A tryptophan, set in a helix among other nonpolar residues, marks the binding site studied here on YdeE, a predicted AraC-type transcriptional regulator from Bacteroidota. The binder is an 82-residue miniprotein with three helices. Every structure is a prediction, and every statement about binding is inferred from those structures rather than measured.

The target, possibly a single domain of the protein: MTTTSFNEFHVIGLSVRTRNEDQHITQDIQNLWKKFIDQGTVHTIPNRIEDTMYGIYTDYENGPAGYYTAIVGYKVSTLDNIPEGLVGTTIKDGNYSKFIAKGDVTKDAIPNTWANIWKSDLDRKYTTDFEVYDNRAMDPTNAEVDIFVAVE

The starting binder: RYRDEDEDEDEDEDEDEDSREIRRLMKRVARRIVRRALRNGDDDAVDEQTLLIAIAQALRNADDAAKRRILRRLRRIERALE

The binder's second helix lies against target W33, I37, M53 and Y133. Its first helix meets the target loops bearing T106 and P140, and its third approaches target K34 and D38. Each mutant is made from, and compared with, the working design, meaning the best so far. Swaps always refer to binder residues.

## Positions 54 and 56

A54L with A56G ranks worse. The model cannot place this mutant with confidence, so its contacts are unknown. Previously, A54 rested against target W33 and I37, and A56 against target V105, T106 and P140. Leucine may crowd the first site, while glycine removes a methyl group and tends to loosen a helix.

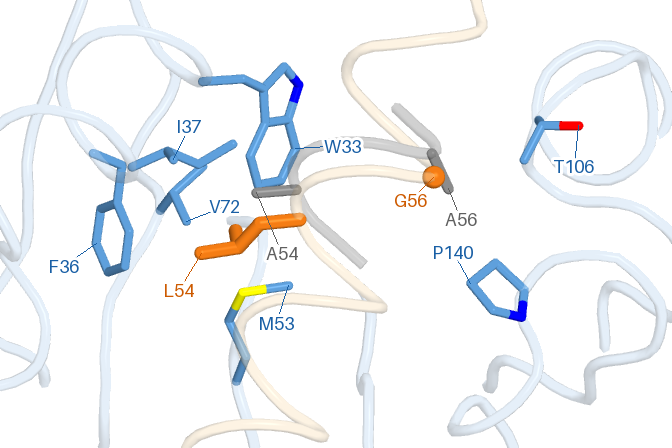
A54L and A56G near target W33, I37, T106 and P140, with old side chains gray, new ones orange and target residues blue. Only one of the repeated predictions is pictured each time, with dashes for its possible hydrogen bonds; the text follows the consensus of the predictions, so the two can differ.

## Positions 47, 49 and 57

Together, D47E, Q49R and Q57V are predicted to stabilize the complex. E47 hydrogen-bonds to target H43, where aspartate had touched it and paired with target R48. R49 keeps glutamine's contact with target M138 and adds hydrogen bonds to the backbone of target D51, Y133 and D134. V57 gives up target V105 and a hydrogen bond to Y133 but stays against W33. No swap can take sole credit, and all three enter the working design.

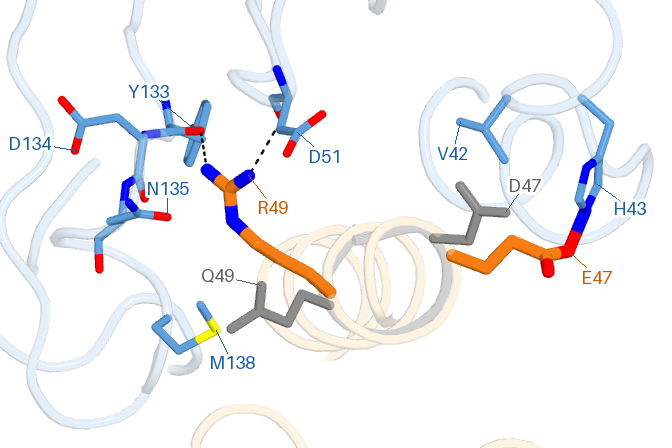
Q49R and D47E among target H43, D51, Y133, D134 and M138.

## Position 50

T50N is predicted to bind more tightly. Like threonine, asparagine touches target M53 and hydrogen-bonds to Y74. It loses target F36 but gains a hydrogen bond to the backbone of target D51. An amide can both donate and accept hydrogen bonds, which probably lets it bridge these partners. N50 is carried forward.

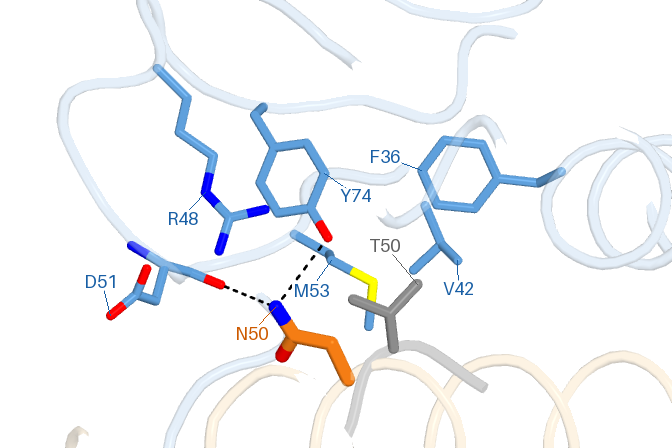
T50N beside target F36, D51, M53 and Y74.

## Positions 30 and 51

The A30R and L51H mutant ranks about level with the working design. R30, in the first helix, turns alanine's contact with target D139 into a salt bridge and reaches M138. H51 loses leucine's hold on target I37. The effects may cancel, or both may be small, and neither swap is kept.

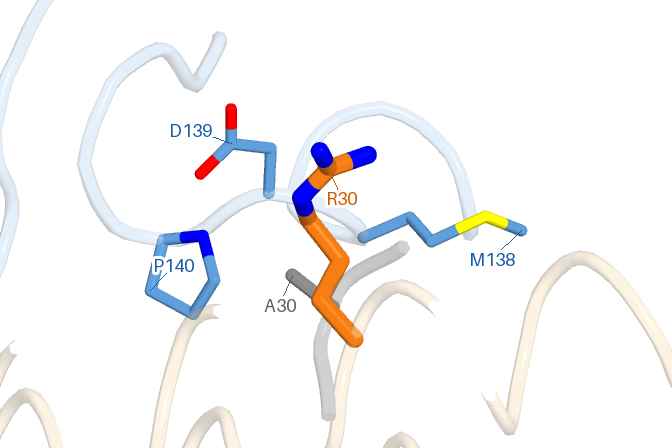
A30R next to target M138, D139 and P140.

## Positions 37, 52 and 57

Combining A37V, L52R and V57N brings a predicted loss. Binder position 37 makes no lasting contact either way. R52 trades leucine's contact with target P140 for a hydrogen bond to the M138 backbone, and N57 keeps target W33 but loses Y133. Polar groups may be poor substitutes for hydrocarbon against these rings.

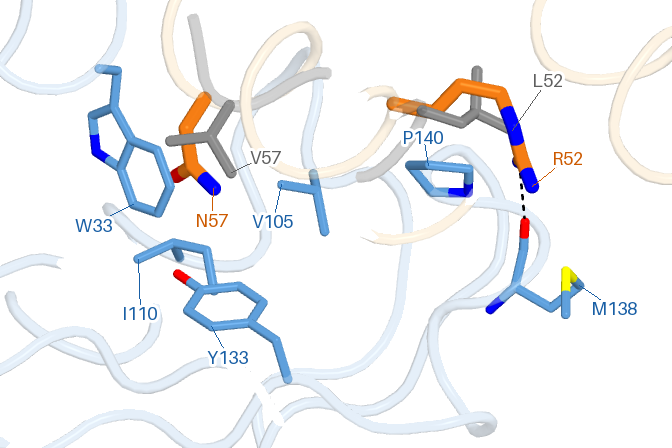
V57N and L52R with target W33, Y133, M138 and P140.

## Positions 27 and 61

K27R with N61G is predicted to be helpful. R27 reaches target T141, where lysine had no consistent partner in the working design. At the end of the second helix, N61 grazed target Q27 and Q30, and glycine grazes only Q27. These small contact changes explain little, though glycine often suits a helix end. Both swaps are retained.

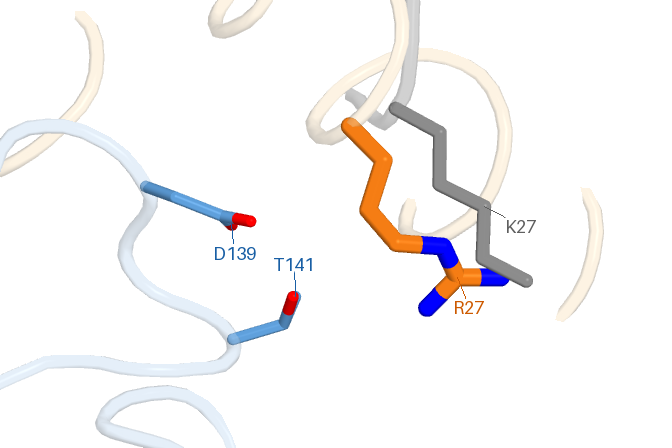
K27R near target D139 and T141.

## Positions 50 and 57

N50V and V57R together are predicted to destabilize the complex. V50 touches target F36, V42, M53 and Y74 but cannot make asparagine's side-chain hydrogen bonds. R57 extends beyond valine's partners to target V105 and I110, forming a salt bridge with E131 and a hydrogen bond to Y133. Binder E47 meanwhile loses its salt bridge to target R48, a pairing present in the working design. The added contacts may not repay the lost polar bonds or the cost of confining an arginine.

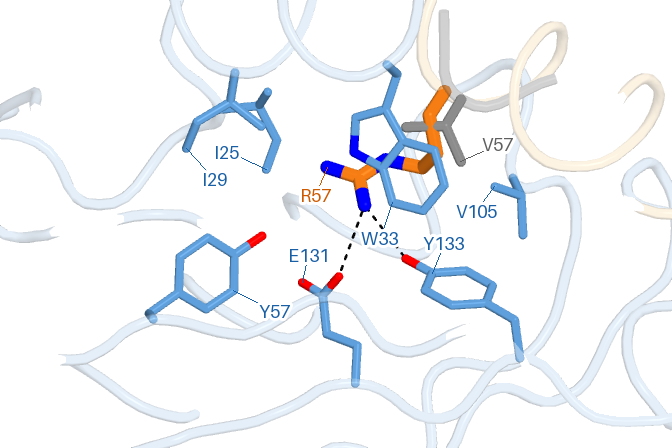
V57R among target W33, V105, E131 and Y133.

## Positions 56 and 73

The mutant carrying A56V and R73Y is predicted to bind more weakly. V56 meets the same target residues as alanine, V105 and P140, with a branched side chain less suited to a helix. In the third helix, Y73 still touches target I37 but reduces the salt bridge with D38 to a hydrogen bond. Binder R27, V34 and I55 also lose contacts, perhaps because valine nudges the helices away.

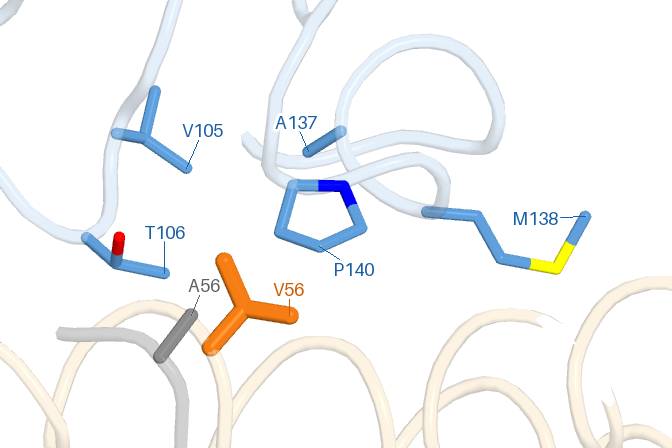
A56V beside target V105, T106 and P140.

## Positions 59 and 66

L59F with A66E gives a predicted gain. Phenylalanine lies against target T106 as leucine did, offering a broader surface. A66 only brushed target K34, whereas E66 runs along it and forms a salt bridge, despite the like charge of target D38 nearby. The ion pair is a plausible contributor, though it is not tested alone. Both swaps join the working design.

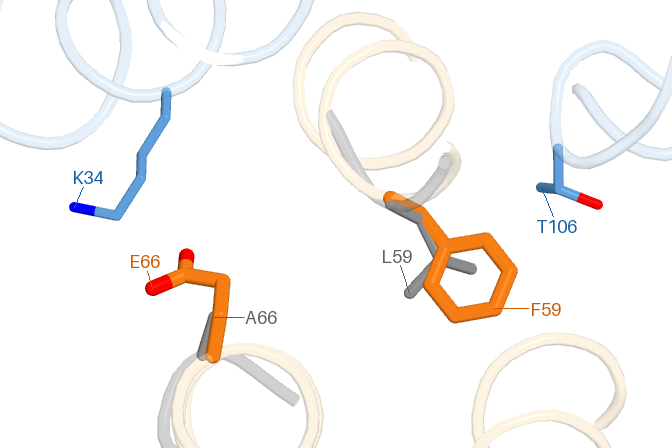
A66E and L59F with target K34 and T106.

## Positions 47 and 52

E47L plus L52I ranks far worse. Leucine can touch target H43 but cannot replace glutamate's hydrogen bond to it or its salt bridge with R48. I52 keeps leucine's contact with target P140, although its branching differs. Removing the acid is the more visible cause, but isoleucine may share responsibility.

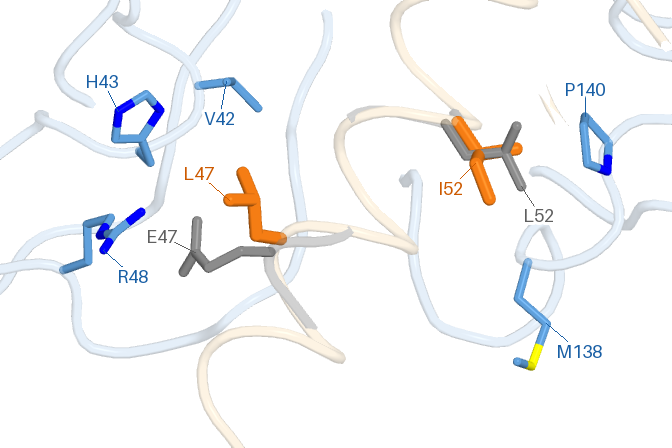
E47L and L52I near target H43, R48 and P140.

## Positions 30 and 50

A large predicted loss follows A30F with N50Y. F30 adds target M138 to alanine's contact with D139, much as arginine did without evident cost. Y50 hydrogen-bonds to target H43, abandoning asparagine's bonds to Y74 and the D51 backbone, and binder E47 parts from target R48. The ring at position 50 is the likelier problem, as it seems too large for this polar arrangement.

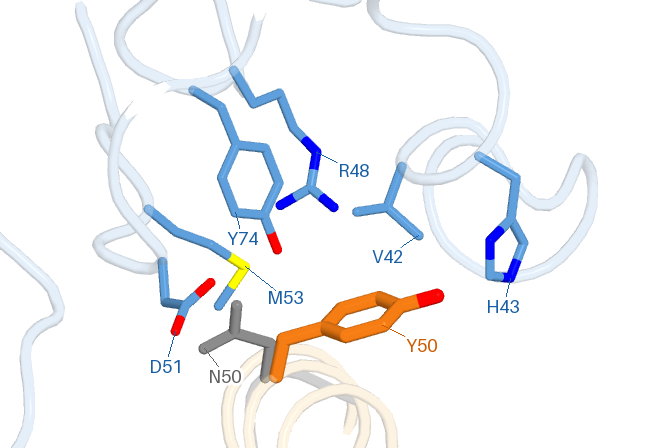
N50Y among target H43, R48, D51, M53 and Y74.

## Position 52

On its own, L52W is predicted to be very harmful. Leucine touched target P140, while tryptophan spreads across M138, D139 and P140. Binder R27 then loses target T141, and binder A56 loses target V105. The indole may wedge the binder away from these loops, so that covering more residues yields a poorer fit.

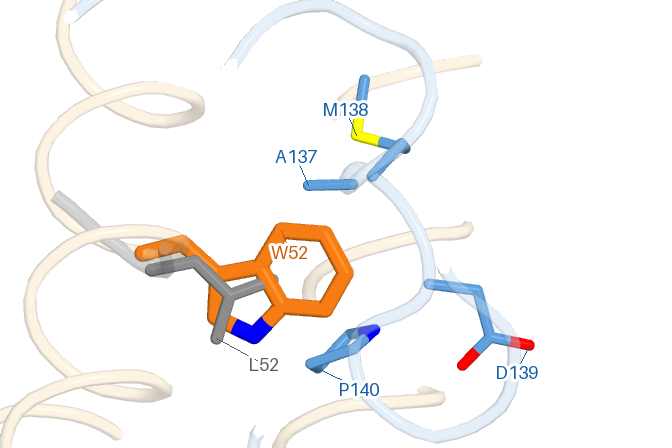
L52W against target M138, D139 and P140.

## Positions 23 and 59

R23A combined with F59H ranks worse. Alanine removes a positive charge from beside target K107, but also arginine's contact with it, and H59 scarcely reaches target T106, which phenylalanine touched. The binder shifts, and its E47 separates from target R48. Lost packing seems to outweigh any relief from repulsion, particularly as binder R27 now approaches target K107.

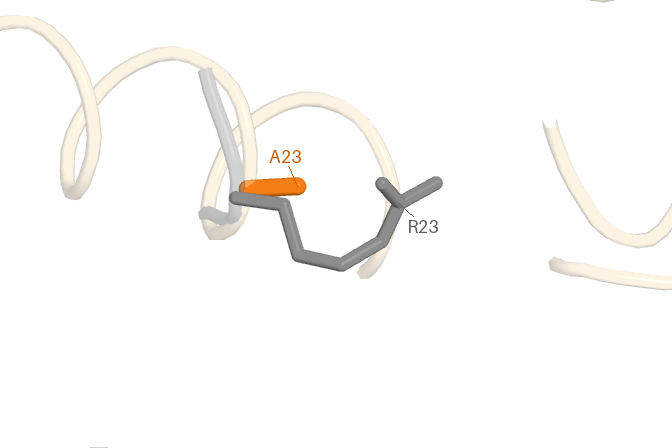
R23A, with the old binder laid onto the new pose and no target residue close enough to draw.

## Positions 30 and 69

A30H with R69S is predicted to be harmless. Histidine adds target M138 to alanine's contact with D139. S69 removes a like charge from near target K34 and just grazes D38. Neither change appears to matter much, and the working design stands.

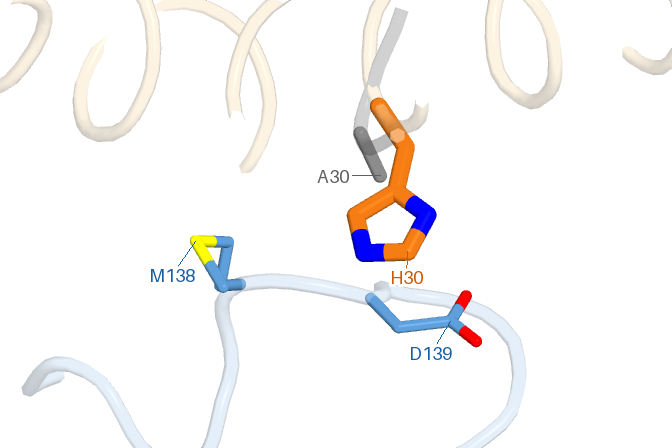
A30H beside target M138 and D139.

## Positions 54 and 61

The A54W and G61S mutant is predicted to bind much more weakly. W54 reaches past target W33 and I37 to F36, M53 and V72, and hydrogen-bonds to Y74. S61 exchanges glycine's backbone bond to target Q27 for bonds to K34. However, binder E47 loses both target H43 and R48, and binder L51 loses target I37. Fitting the large ring probably displaces the start of the second helix.

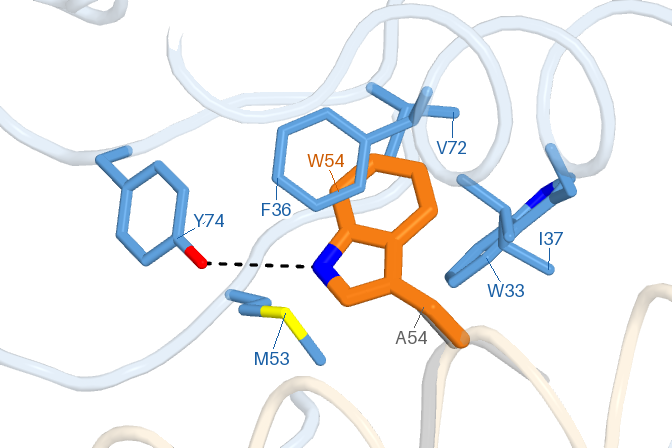
A54W among target W33, F36, I37, M53 and Y74.

## Positions 10, 12 and 73

D10N, D12I and R73L leave the ranking essentially unchanged and are not adopted. The first two lie in a binder loop that hardly meets the target, apart from D12 brushing target K107. L73 loses the salt bridge to target D38 and most of the contact with I37. That bridge therefore looks dispensable, which makes A56V the likelier cause of the earlier loss with R73Y.

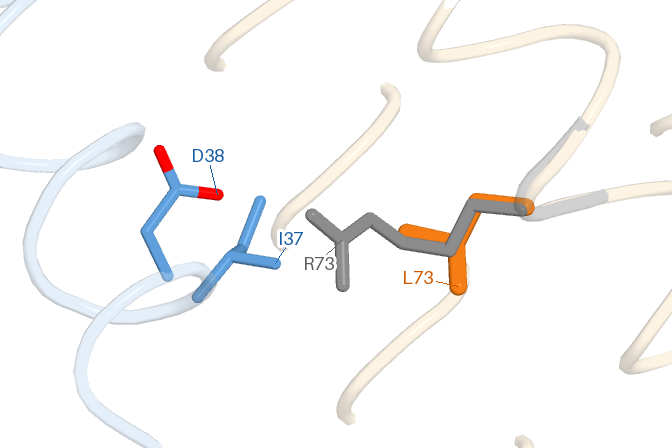
R73L near target I37 and D38.

## Positions 34 and 60

Neither a gain nor a loss is predicted for V34L with R60V, and both are set aside. L34 touches target M138 as valine did. V60 keeps target T106 but gives up K107, P111 and a hydrogen bond to the V105 backbone. New bonds from the binder's backbone at positions 58 and 60 to target Q30 may compensate.

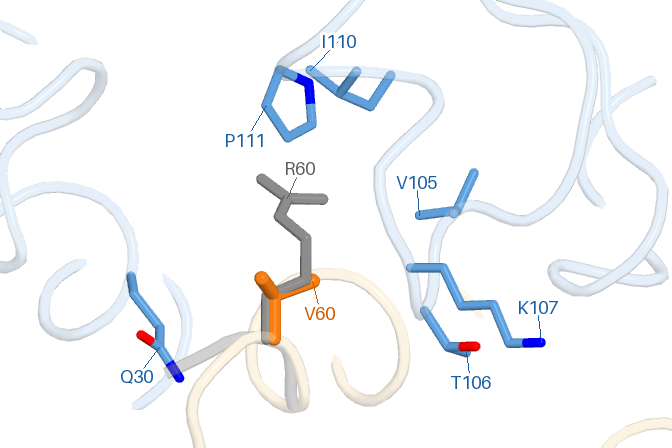
R60V with target Q30, V105, T106, K107 and P111.

## Positions 54, 66 and 73

A54Y, E66Y and R73H are predicted to destabilize the complex severely. Y54 pushes beyond alanine's partners to target F36, M53 and Y74. Y66 exchanges the salt bridge with target K34 for a hydrogen bond to D38, while H73 keeps target I37 but loses D38. As with tryptophan at position 54, binder E47 and L51 lose target R48 and I37 respectively, again suggesting crowding, although the other swaps may contribute.

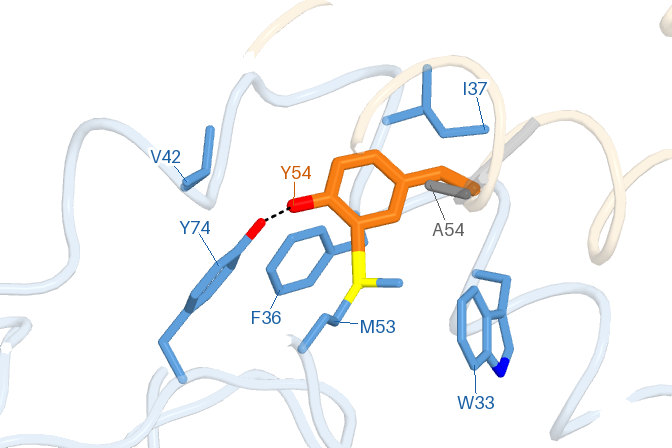
A54Y among target W33, F36, I37, M53 and Y74.

## Positions 49 and 69

R49H with R69Q is predicted to be harmful. Histidine stays with target M138 and bonds to its backbone, but loses arginine's hydrogen bonds to target N135 and the D51 backbone. Q69 replaces a like charge near target K34 with a hydrogen bond to D38. Since serine at position 69 appeared tolerable, the loss of arginine's reach at position 49 is the more probable cause.

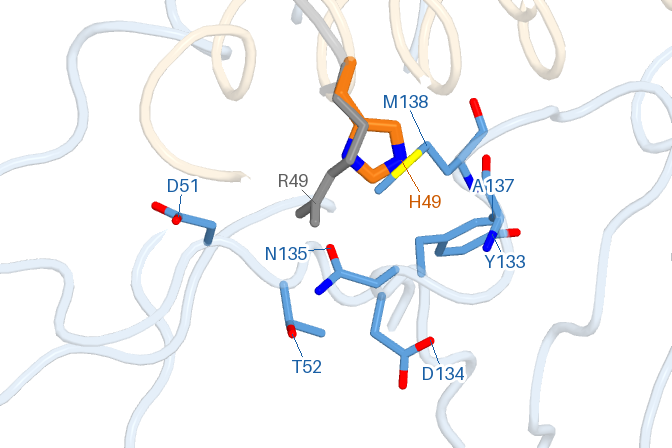
R49H near target D51, N135 and M138.

## What the predictions favor

The best design overall is the one completed by L59F and A66E, which also carries K27R, D47E, Q49R, T50N, Q57V and N61G. It ranks far better than the start, and its interface is predicted with confidence.

Its sequence: RYRDEDEDEDEDEDEDEDSREIRRLMRRVARRIVRRALRNGDDDAVEERNLLIAIAVAFRGADDAEKRRILRRLRRIERALE

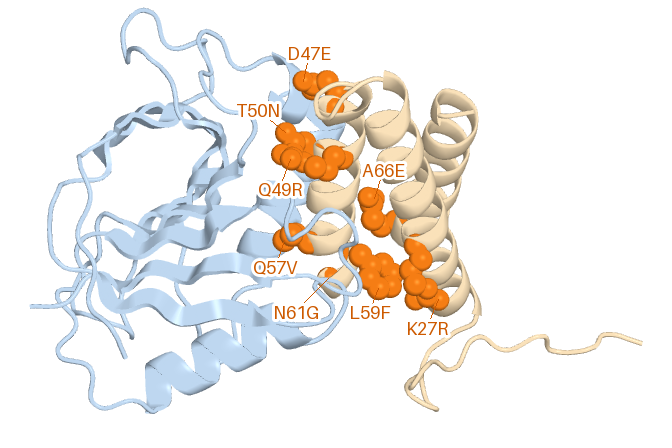
The final complex, with the target pale blue, the binder pale orange and side chains that differ from the start shown as orange spheres.

The second helix carries the interface. At its start, the predictions favor polar side chains with specific partners: glutamate at 47 for target H43 and R48, arginine at 49 for target N135 and the D51 backbone, and asparagine at 50 for that backbone and target Y74. Of these, only N50 shows its advantage in isolation.

Further along, they favor modest nonpolar side chains: leucine at 52 against target P140, isoleucine at 53 against target M53 and Y133, alanine at 54 and 56, and valine at 57 against target W33. The best design also has phenylalanine at 59 beside target T106, glycine at 61, arginine at 27 near target T141 and glutamate at 66 opposite target K34, though each was introduced with another swap. Binder positions 30, 34, 60, 69 and 73 appear more forgiving.

The changes to avoid are aromatic rings at binder positions 50, 52 and 54, and the removal of polar partners from positions 47, 49 and 50. On this target, a large side chain that gains contacts of its own is repeatedly modelled to cost its neighbors theirs.